Side-chain variants of a minibinder against a Sel1 repeat protein

The surface covered by the binder was a largely helical patch, bordered by loops, on a Sel1 repeat family protein from Rhodobacterales. It presented aromatic and aliphatic side chains alongside several polar and charged ones. The binder was a helical miniprotein of 70 residues. Target and binder were modelled together, so every structure and binding outcome described here is a prediction, not a measurement.

Target sequence: MVLRLISSLLLINLASISYAGSECDHLAALEADPLSVSGPIRFEDLNAEMVIDACSEAIVTSQEKMERARFTLQRARGYFRAGNAAAAVNDLLVAYDLGYPAASFGLATAHFLGDGVEKNVSRAETLFLESYSEGVTWSARGLALLYSEVGSDLYDTEKSILWENKFNEEIN

Starting binder sequence: FIESVRRAARRLRRLVDEHEGALEELEQEAKDLLYEIARYLINGGTPTEELKAIQEEIFAAYEEVARRMA

Here is the predicted structure of the unmutated complex.
């Protein structure tokens, strides 16, 4: 009886760990993330509370650094969706410090838009270049948009066209 | 999305052309529209010729408001 109860509790715990990680991925996978393991979810389709809850559980129970980084990046999307840009940027910084390539894209986007941080196009440029070099093709789109921003110190239509062409050539 | 930003851009242009509304409010509205378009594009939106024209129209309105405020 005791051995059966211990085995049942272990199986329940393993299933909970697997479900939480899978749920985080199914709820919040980022299209731009080349390391995502599930179909992407558009920002407007995110359920903020469900994403934050599932990804928080997945972070706590994750056993691999890159898995934890993926879940942390995906939780940041939930925090953005909830309007908590400060918590979102904190999560992006954690995933970035873990070496997750898509976190550089997320931080670049935050600096480009001024979401949870002061708008800083030079910092965004640096981060987009970094994430592009790490295989995040969507950072080419980010750079194209950054260089097309009229009134910016970095405005450069030739660079914008070059980076948009790189994105279109590489995205498929 | 595109229909809502098209409508908002036309309203902004009209208000600027007719000298209606507070300049600070028109400036902020232009910034907010440009922000929303940039956010849409970075999140997977398609950069169509129509959307580019809308961005340019909003920015022209923004520049005119900025000139009047200087």
């Amino acid at each position: 009886m005791v051995l059966r109860l211990i085995s049942s509790l272990l199986l329940i715990n393993l299933a909970s760990i697997s479900y939480a990680g899978s749920e985080c991925d199914h709820l919040a996978a980022l299209e731009a993330d080349p390391l995502s393991v599930s179909g992407p979810i558009r920002f407007e389709d995110l359920n903020a509370e469900m994403v934050i809850d599932a990804c928080s559980e997945a972070i706590v129970t994750s056993q691999e650094k890159m898995e934890r980084a993926r879940f942390t990046l995906q939780r940041a999307r939930g925090y953005f969706r909830a309007g908590n840009a400060a918590a979102a940027v904190n999560d992006l910084l954690v995933a970035y410090d873990l070496g997750y390539p898509a976190a550089s894209f997320g931080l670049a986007t935050a600096h480009f838009l001024g979401d949870g941080v002061e708008k800083n196009v030079s910092r965004a440029e640096t981060l987009f270049l970094e994430s592009y070099s790490e295989g995040v093709t969507w950072s080419a789109r980010g750079l194209a948009l950054l260089y097309s921003e009229v009134g910016s110190d970095l405005y450069d239509t030739e660079k914008s066209i070059l980076w948009e062409n790189k994105f279109n050539e590489e995205i498929n | 999305f595109i229909e809502s930003v098209r409508r908002a851009a036309r309203r902004l242009r009209r208000l600027v052309d007719e000298h209606e509304g507070a300049l600070e409010e028109l400036e902020q509205e232009a910034k907010d529209l440009l922000y929303e378009i940039a956010r849409y594009l970075i999140n997977g939106g398609t950069p169509t010729e129509e959307l580019k024209a809308i961005q340019e129209e909003i920015f022209a309105a923004y520049e005119e408001v900025a000139r009047r405020m200087a």

In the starting model, the binder's second helix supplied most of the interface. Its Y35 lay against target L113 and D115 and hydrogen-bonded to the latter, R39 also met L113, and L41 rested on L145. Binder I42 sat among target F105, T109, R141 and L145. In the following loop, the G45 backbone hydrogen-bonded to target R141 and P47 lay against the same residue, while F59 in the third helix reached target V150. Each variant was made from, and compared with, the best design up to that point, called the working design. Mutations always refer to the binder.

Y35F and R39F were introduced together, and the predicted effect was strongly negative. The variant could not be placed reliably on the target. Y35F removed the hydroxyl available to bond with target D115, and R39F replaced a flexible, positive side chain beside target L113 with a rigid ring. The loss of polar groups near an aspartate may have been costly, but the two mutations could not be judged separately. Neither was kept.

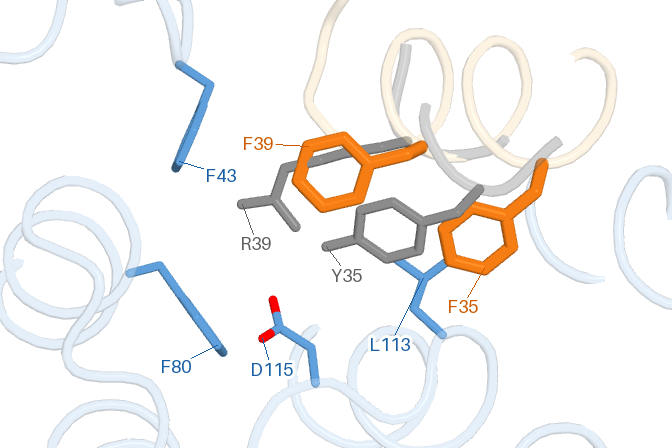
Y35F and R39F near target L113 and D115, with old side chains in gray, new ones in orange and target residues in blue. The close-ups each come from a single predicted structure, whose polar contacts are dashed; the description keeps to bonds found in a majority of the models.

Y35H alone left the modelled interface about as good as before. Like tyrosine, histidine lay against target L113 and hydrogen-bonded to D115, and it also bonded to the L113 backbone. A smaller polar ring could apparently do much the same job. With no clear advantage, the starting sequence remained the working design.

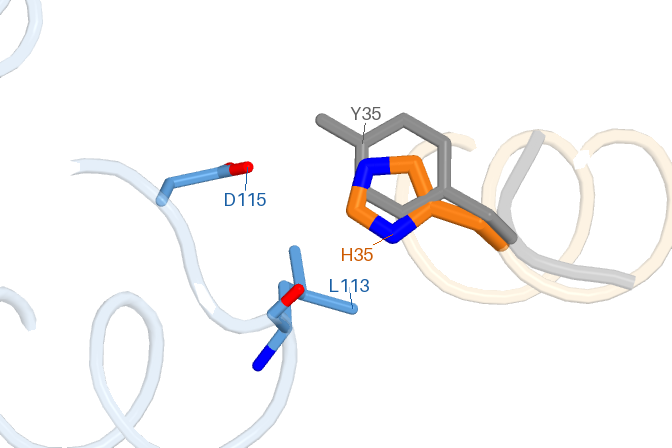
Y35H beside target L113 and D115.

With R39L and I42V, the modelled interface deteriorated sharply. No dependable binding arrangement emerged, so the new contacts could not be read. Leucine removed the charge beside target L113, while valine shortened the side chain that had reached F105, T109, R141 and L145. Either change could have been responsible, and both were discarded.

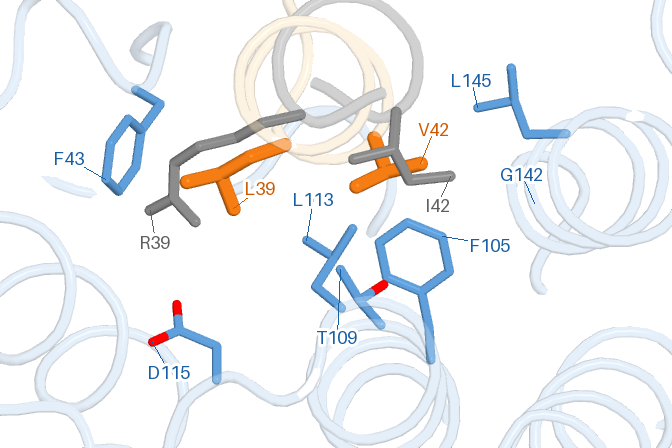
R39L and I42V with target residues including F105, T109, L113, D115 and L145.

F59V, in the third helix, had a positive predicted effect. Valine retained the contact that phenylalanine had made with target V150, and binder A38, in the second helix, now rested against target F112. The smaller side chain may have let the binder settle more closely while still offering V150 a hydrophobic partner. This variant became the working design.

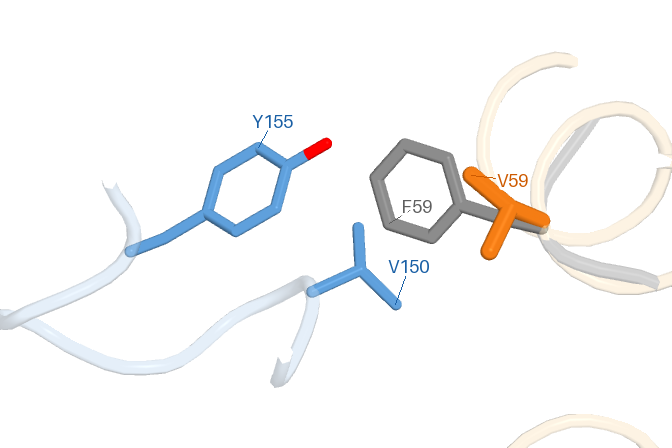
F59V near target V150 and Y155, with the earlier binder superposed on the variant's pose.

The modelled interface became much poorer when L41Q was combined with Y62R. In the working design, L41 lay on target L145 and its backbone hydrogen-bonded to R141, while Y62 in the third helix covered target V150. Both mutations put strongly polar groups against nonpolar partners, which may explain why the variant had no convincing placement. Their separate contributions were unresolved, and the pair was dropped.

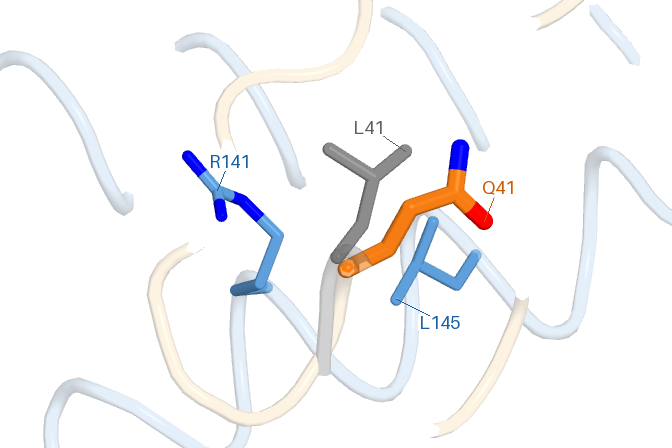
L41Q beside target R141 and L145.

Pairing A38D with L41Q also produced a large negative predicted effect. The small methyl group of A38 had faced target F112, and aspartate would have pressed a charge against that ring with little room for water. Glutamine again replaced the leucine on target L145. These mismatches were plausible causes, although the model was too uncertain to show either, and the working design stayed as it was.

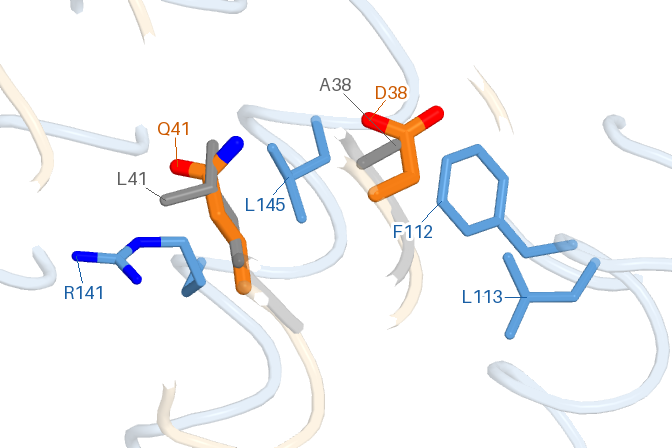
A38D and L41Q near target F112, L113, R141 and L145.

For Q55R, the predicted effect was roughly neutral. Glutamine at this third-helix position had made no lasting contact, whereas the longer arginine hydrogen-bonded to both the side chain and the backbone of target S148. Hydrogen bonds at an exposed edge compete with water, which may be why they brought no evident benefit. The mutation was not adopted from this variant.

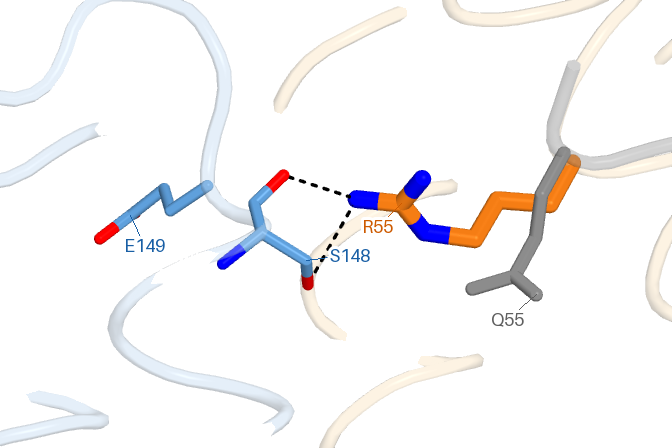
Q55R near target S148 and E149.

P47N together with Y62R caused the modelled interface to deteriorate markedly. Proline had only grazed target R141, but replacing it would also have loosened the binder's loop. Arginine again displaced the aromatic ring on target V150. The binder's position became uncertain, as in the earlier variant containing Y62R, which cast suspicion on that mutation without isolating it. Neither change was retained.

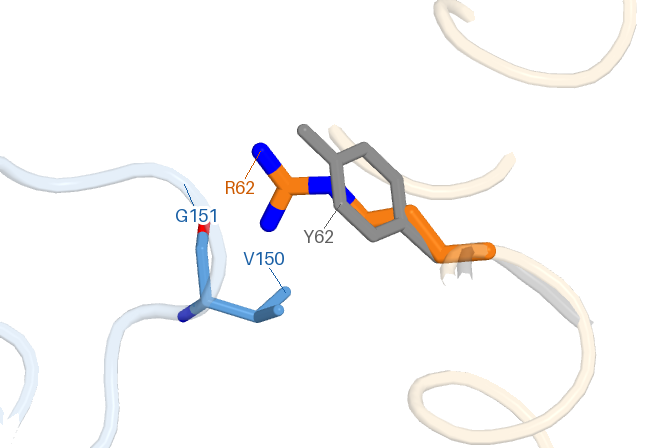
Y62R near target V150 and G151, with the variant superposed on the earlier design's pose.

The predicted effect of L41E with I42W was heavily negative. Glutamate formed a salt bridge with target R141, but the leucine's contact with L145 and its backbone bond to R141 were gone. Tryptophan kept target F105 and T109 and reached F80, while losing R141 and L145. The whole binder shifted: its Y35 gained contacts with target F112 and E149, and its E27 met V150, which V59 had left. The new interactions apparently did not compensate for the original fit around L145, and the variant was set aside.

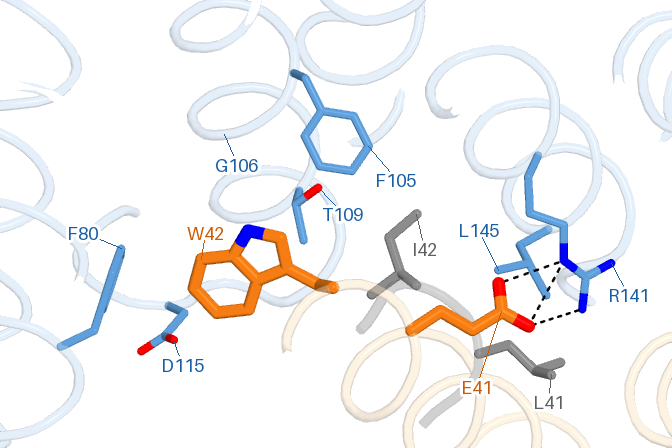
L41E and I42W with target residues including F80, F105, T109, R141 and L145.

When P47Y and Q55R were made together, the modelled interface improved. Where proline had brushed target R141, tyrosine brushed both R141 and E164, and R55 again bonded to the side chain and backbone of S148. Because Q55R alone had been neutral in the same background, the gain appeared to require P47Y, by itself or in concert with the arginine. The tyrosine's light contacts did little to explain why. Both mutations entered the working design.

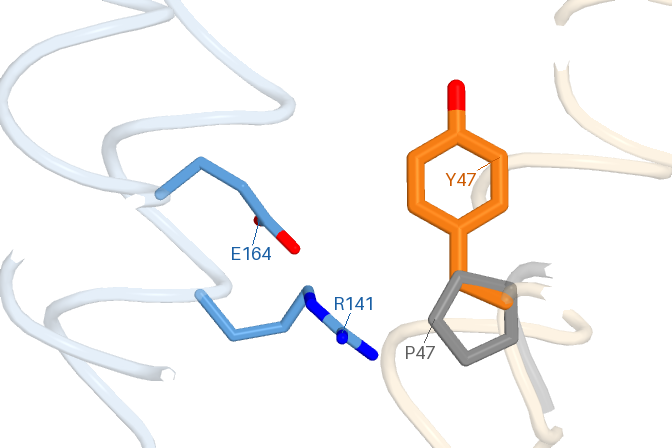
P47Y near target R141 and E164.

Combining I2V with Y35H gave a positive predicted effect. Position 2, in the first helix, had no persistent contact with the target before or after the change. At position 35, tyrosine by this stage contacted only target L113, and histidine did the same. The contacts therefore offered no explanation, and the neutral result for Y35H in an earlier background did not establish which mutation mattered here. Both were carried forward.

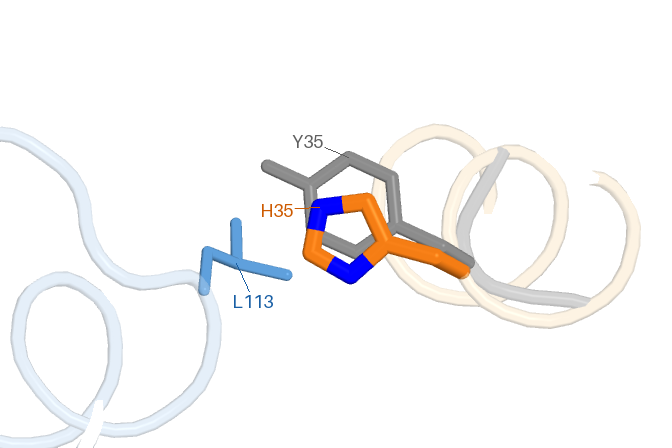
Y35H beside target L113.

I42M with Y62T made the modelled interface far worse. Methionine exchanged the branched side chain seated among target F105, T109, R141 and L145 for a longer, more flexible one, and threonine removed the ring over V150. Both anchoring regions were thus altered at once, and no trustworthy complex was obtained. The working design was unchanged.

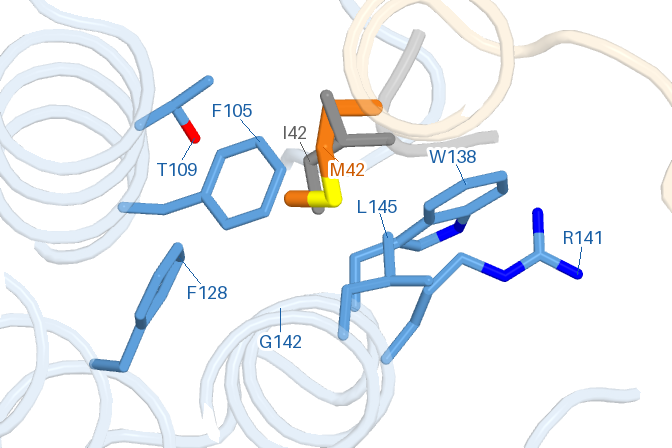
I42M among target residues including F105, T109, R141 and L145.

On its own, Y62M had a strongly negative predicted effect. Methionine still touched target V150, as tyrosine had, so the loss was not explained by a missing partner. A broad, rigid ring may have covered this loop, or supported the binder's own helices, in a way that a flexible chain could not. Tyrosine was kept.

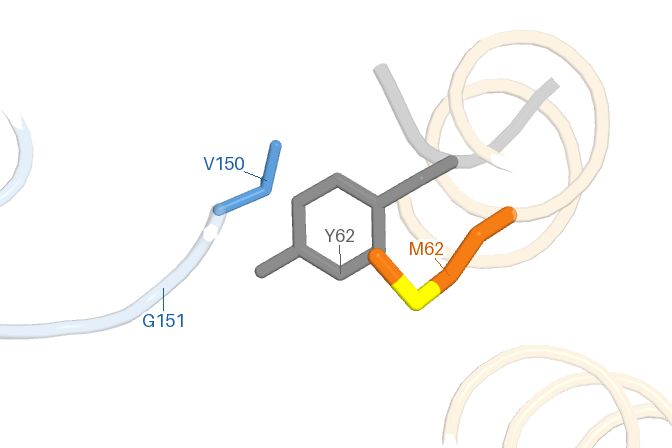
Y62M beside target V150 and G151.

A steep deterioration of the modelled interface followed L41F and G44F. Phenylalanine at position 41 preserved hydrophobicity but added bulk against target L145. Binder G44 had lain in the loop just within reach of target E31 and W138, where a ring could have crowded the surface or disfavored a turn suited to glycine. No reliable placement was available to distinguish these possibilities, and both mutations were rejected.

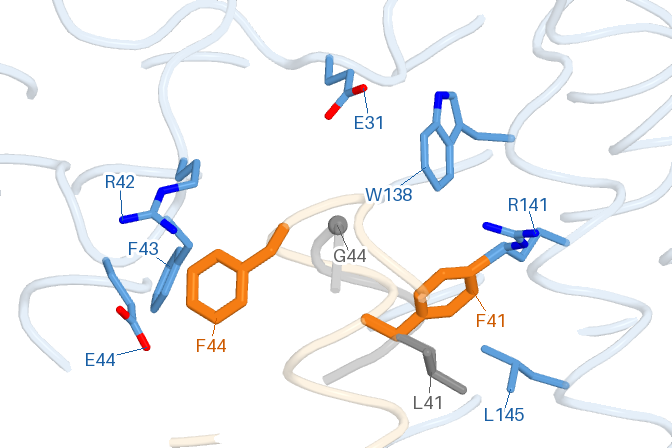
L41F and G44F with target residues including E31, W138, R141 and L145.

For the single mutation I42T, the predicted effect was large and negative. Isoleucine had fitted closely against target F105, T109, R141 and L145, whereas threonine only skimmed F105, T109 and L145. Binder L41 and the G45 backbone gained contacts with target R141, but these did not make up the difference. A shorter, polar side chain probably left this mostly hydrophobic pocket underfilled, and isoleucine stayed in place.

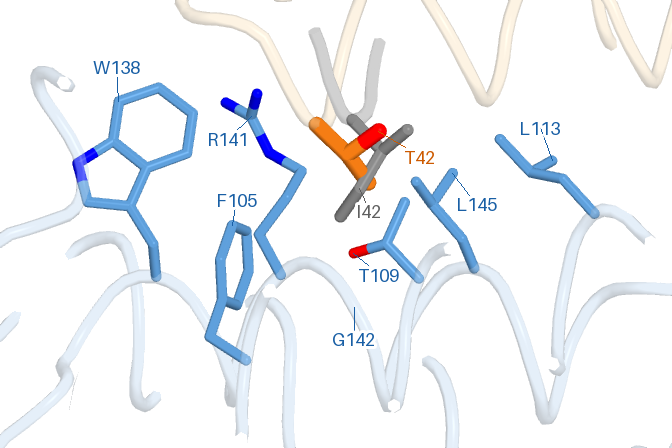
I42T among target residues including F105, T109, R141 and L145.

With Y62T alone, the modelled interface deteriorated severely. Threonine lost the contact with target V150, and the disturbance spread: binder I42 left target R141 and L145 and met F128, while R55 lost its bond to the S148 backbone. This suggested that Y62 helped to orient the whole binder, and that Y62T could have sufficed for the poor result of its pairing with I42M. It was not kept.

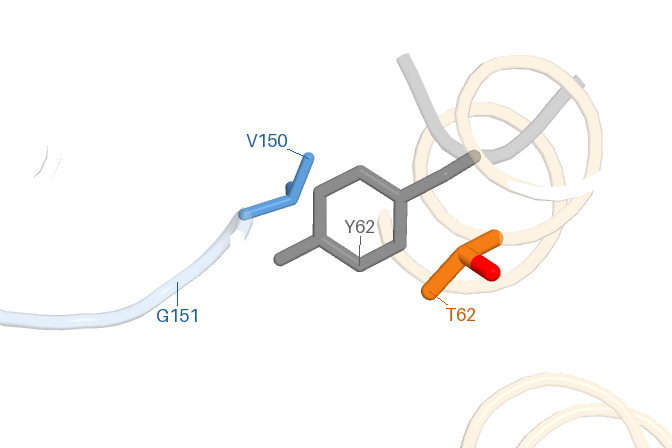
Y62T near target V150 and G151.

The best design overall carried I2V, Y35H, P47Y, Q55R and F59V. Its interface was modelled with confidence and was predicted to be far better than that of the starting design.

Final binder sequence: FVESVRRAARRLRRLVDEHEGALEELEQEAKDLLHEIARYLINGGTYTEELKAIREEIVAAYEEVARRMA

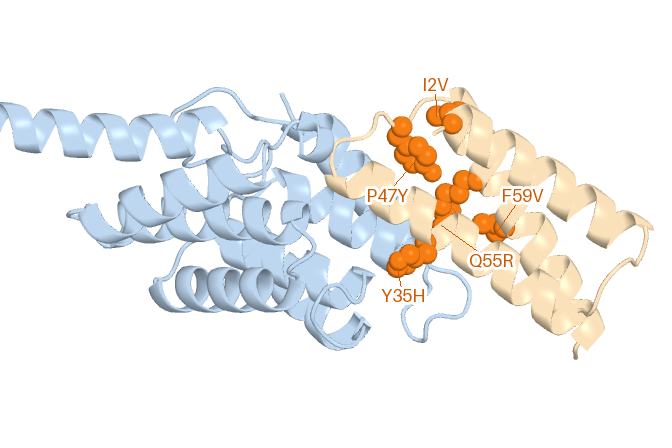
The final complex, with the target in pale blue, the binder in pale orange and side chains that differ from the start as orange spheres.

Overall, the predictions favored a closely fitted hydrophobic core on the binder's second helix: I42 among target F105, T109, R141 and L145, L41 on L145 with its backbone bonded to R141, and a small A38 against F112. Beside target L113, they accepted tyrosine or histidine at position 35, with R39 also forming a salt bridge to D115 in the final model. At target V150, they favored a compact valine at position 59 and the aromatic Y62. Y47 and R55 were beneficial as a pair at the margin, near target R141, E164 and S148.

The clearest changes to avoid were a small polar residue at position 42 and replacement of the ring at position 62, where even hydrophobic methionine fared poorly. Evidence from paired mutations also argued, less directly, against other shapes at position 42, polarity or extra bulk at 41, charge at 38, a large residue at 44 and loss of the arginine at 39.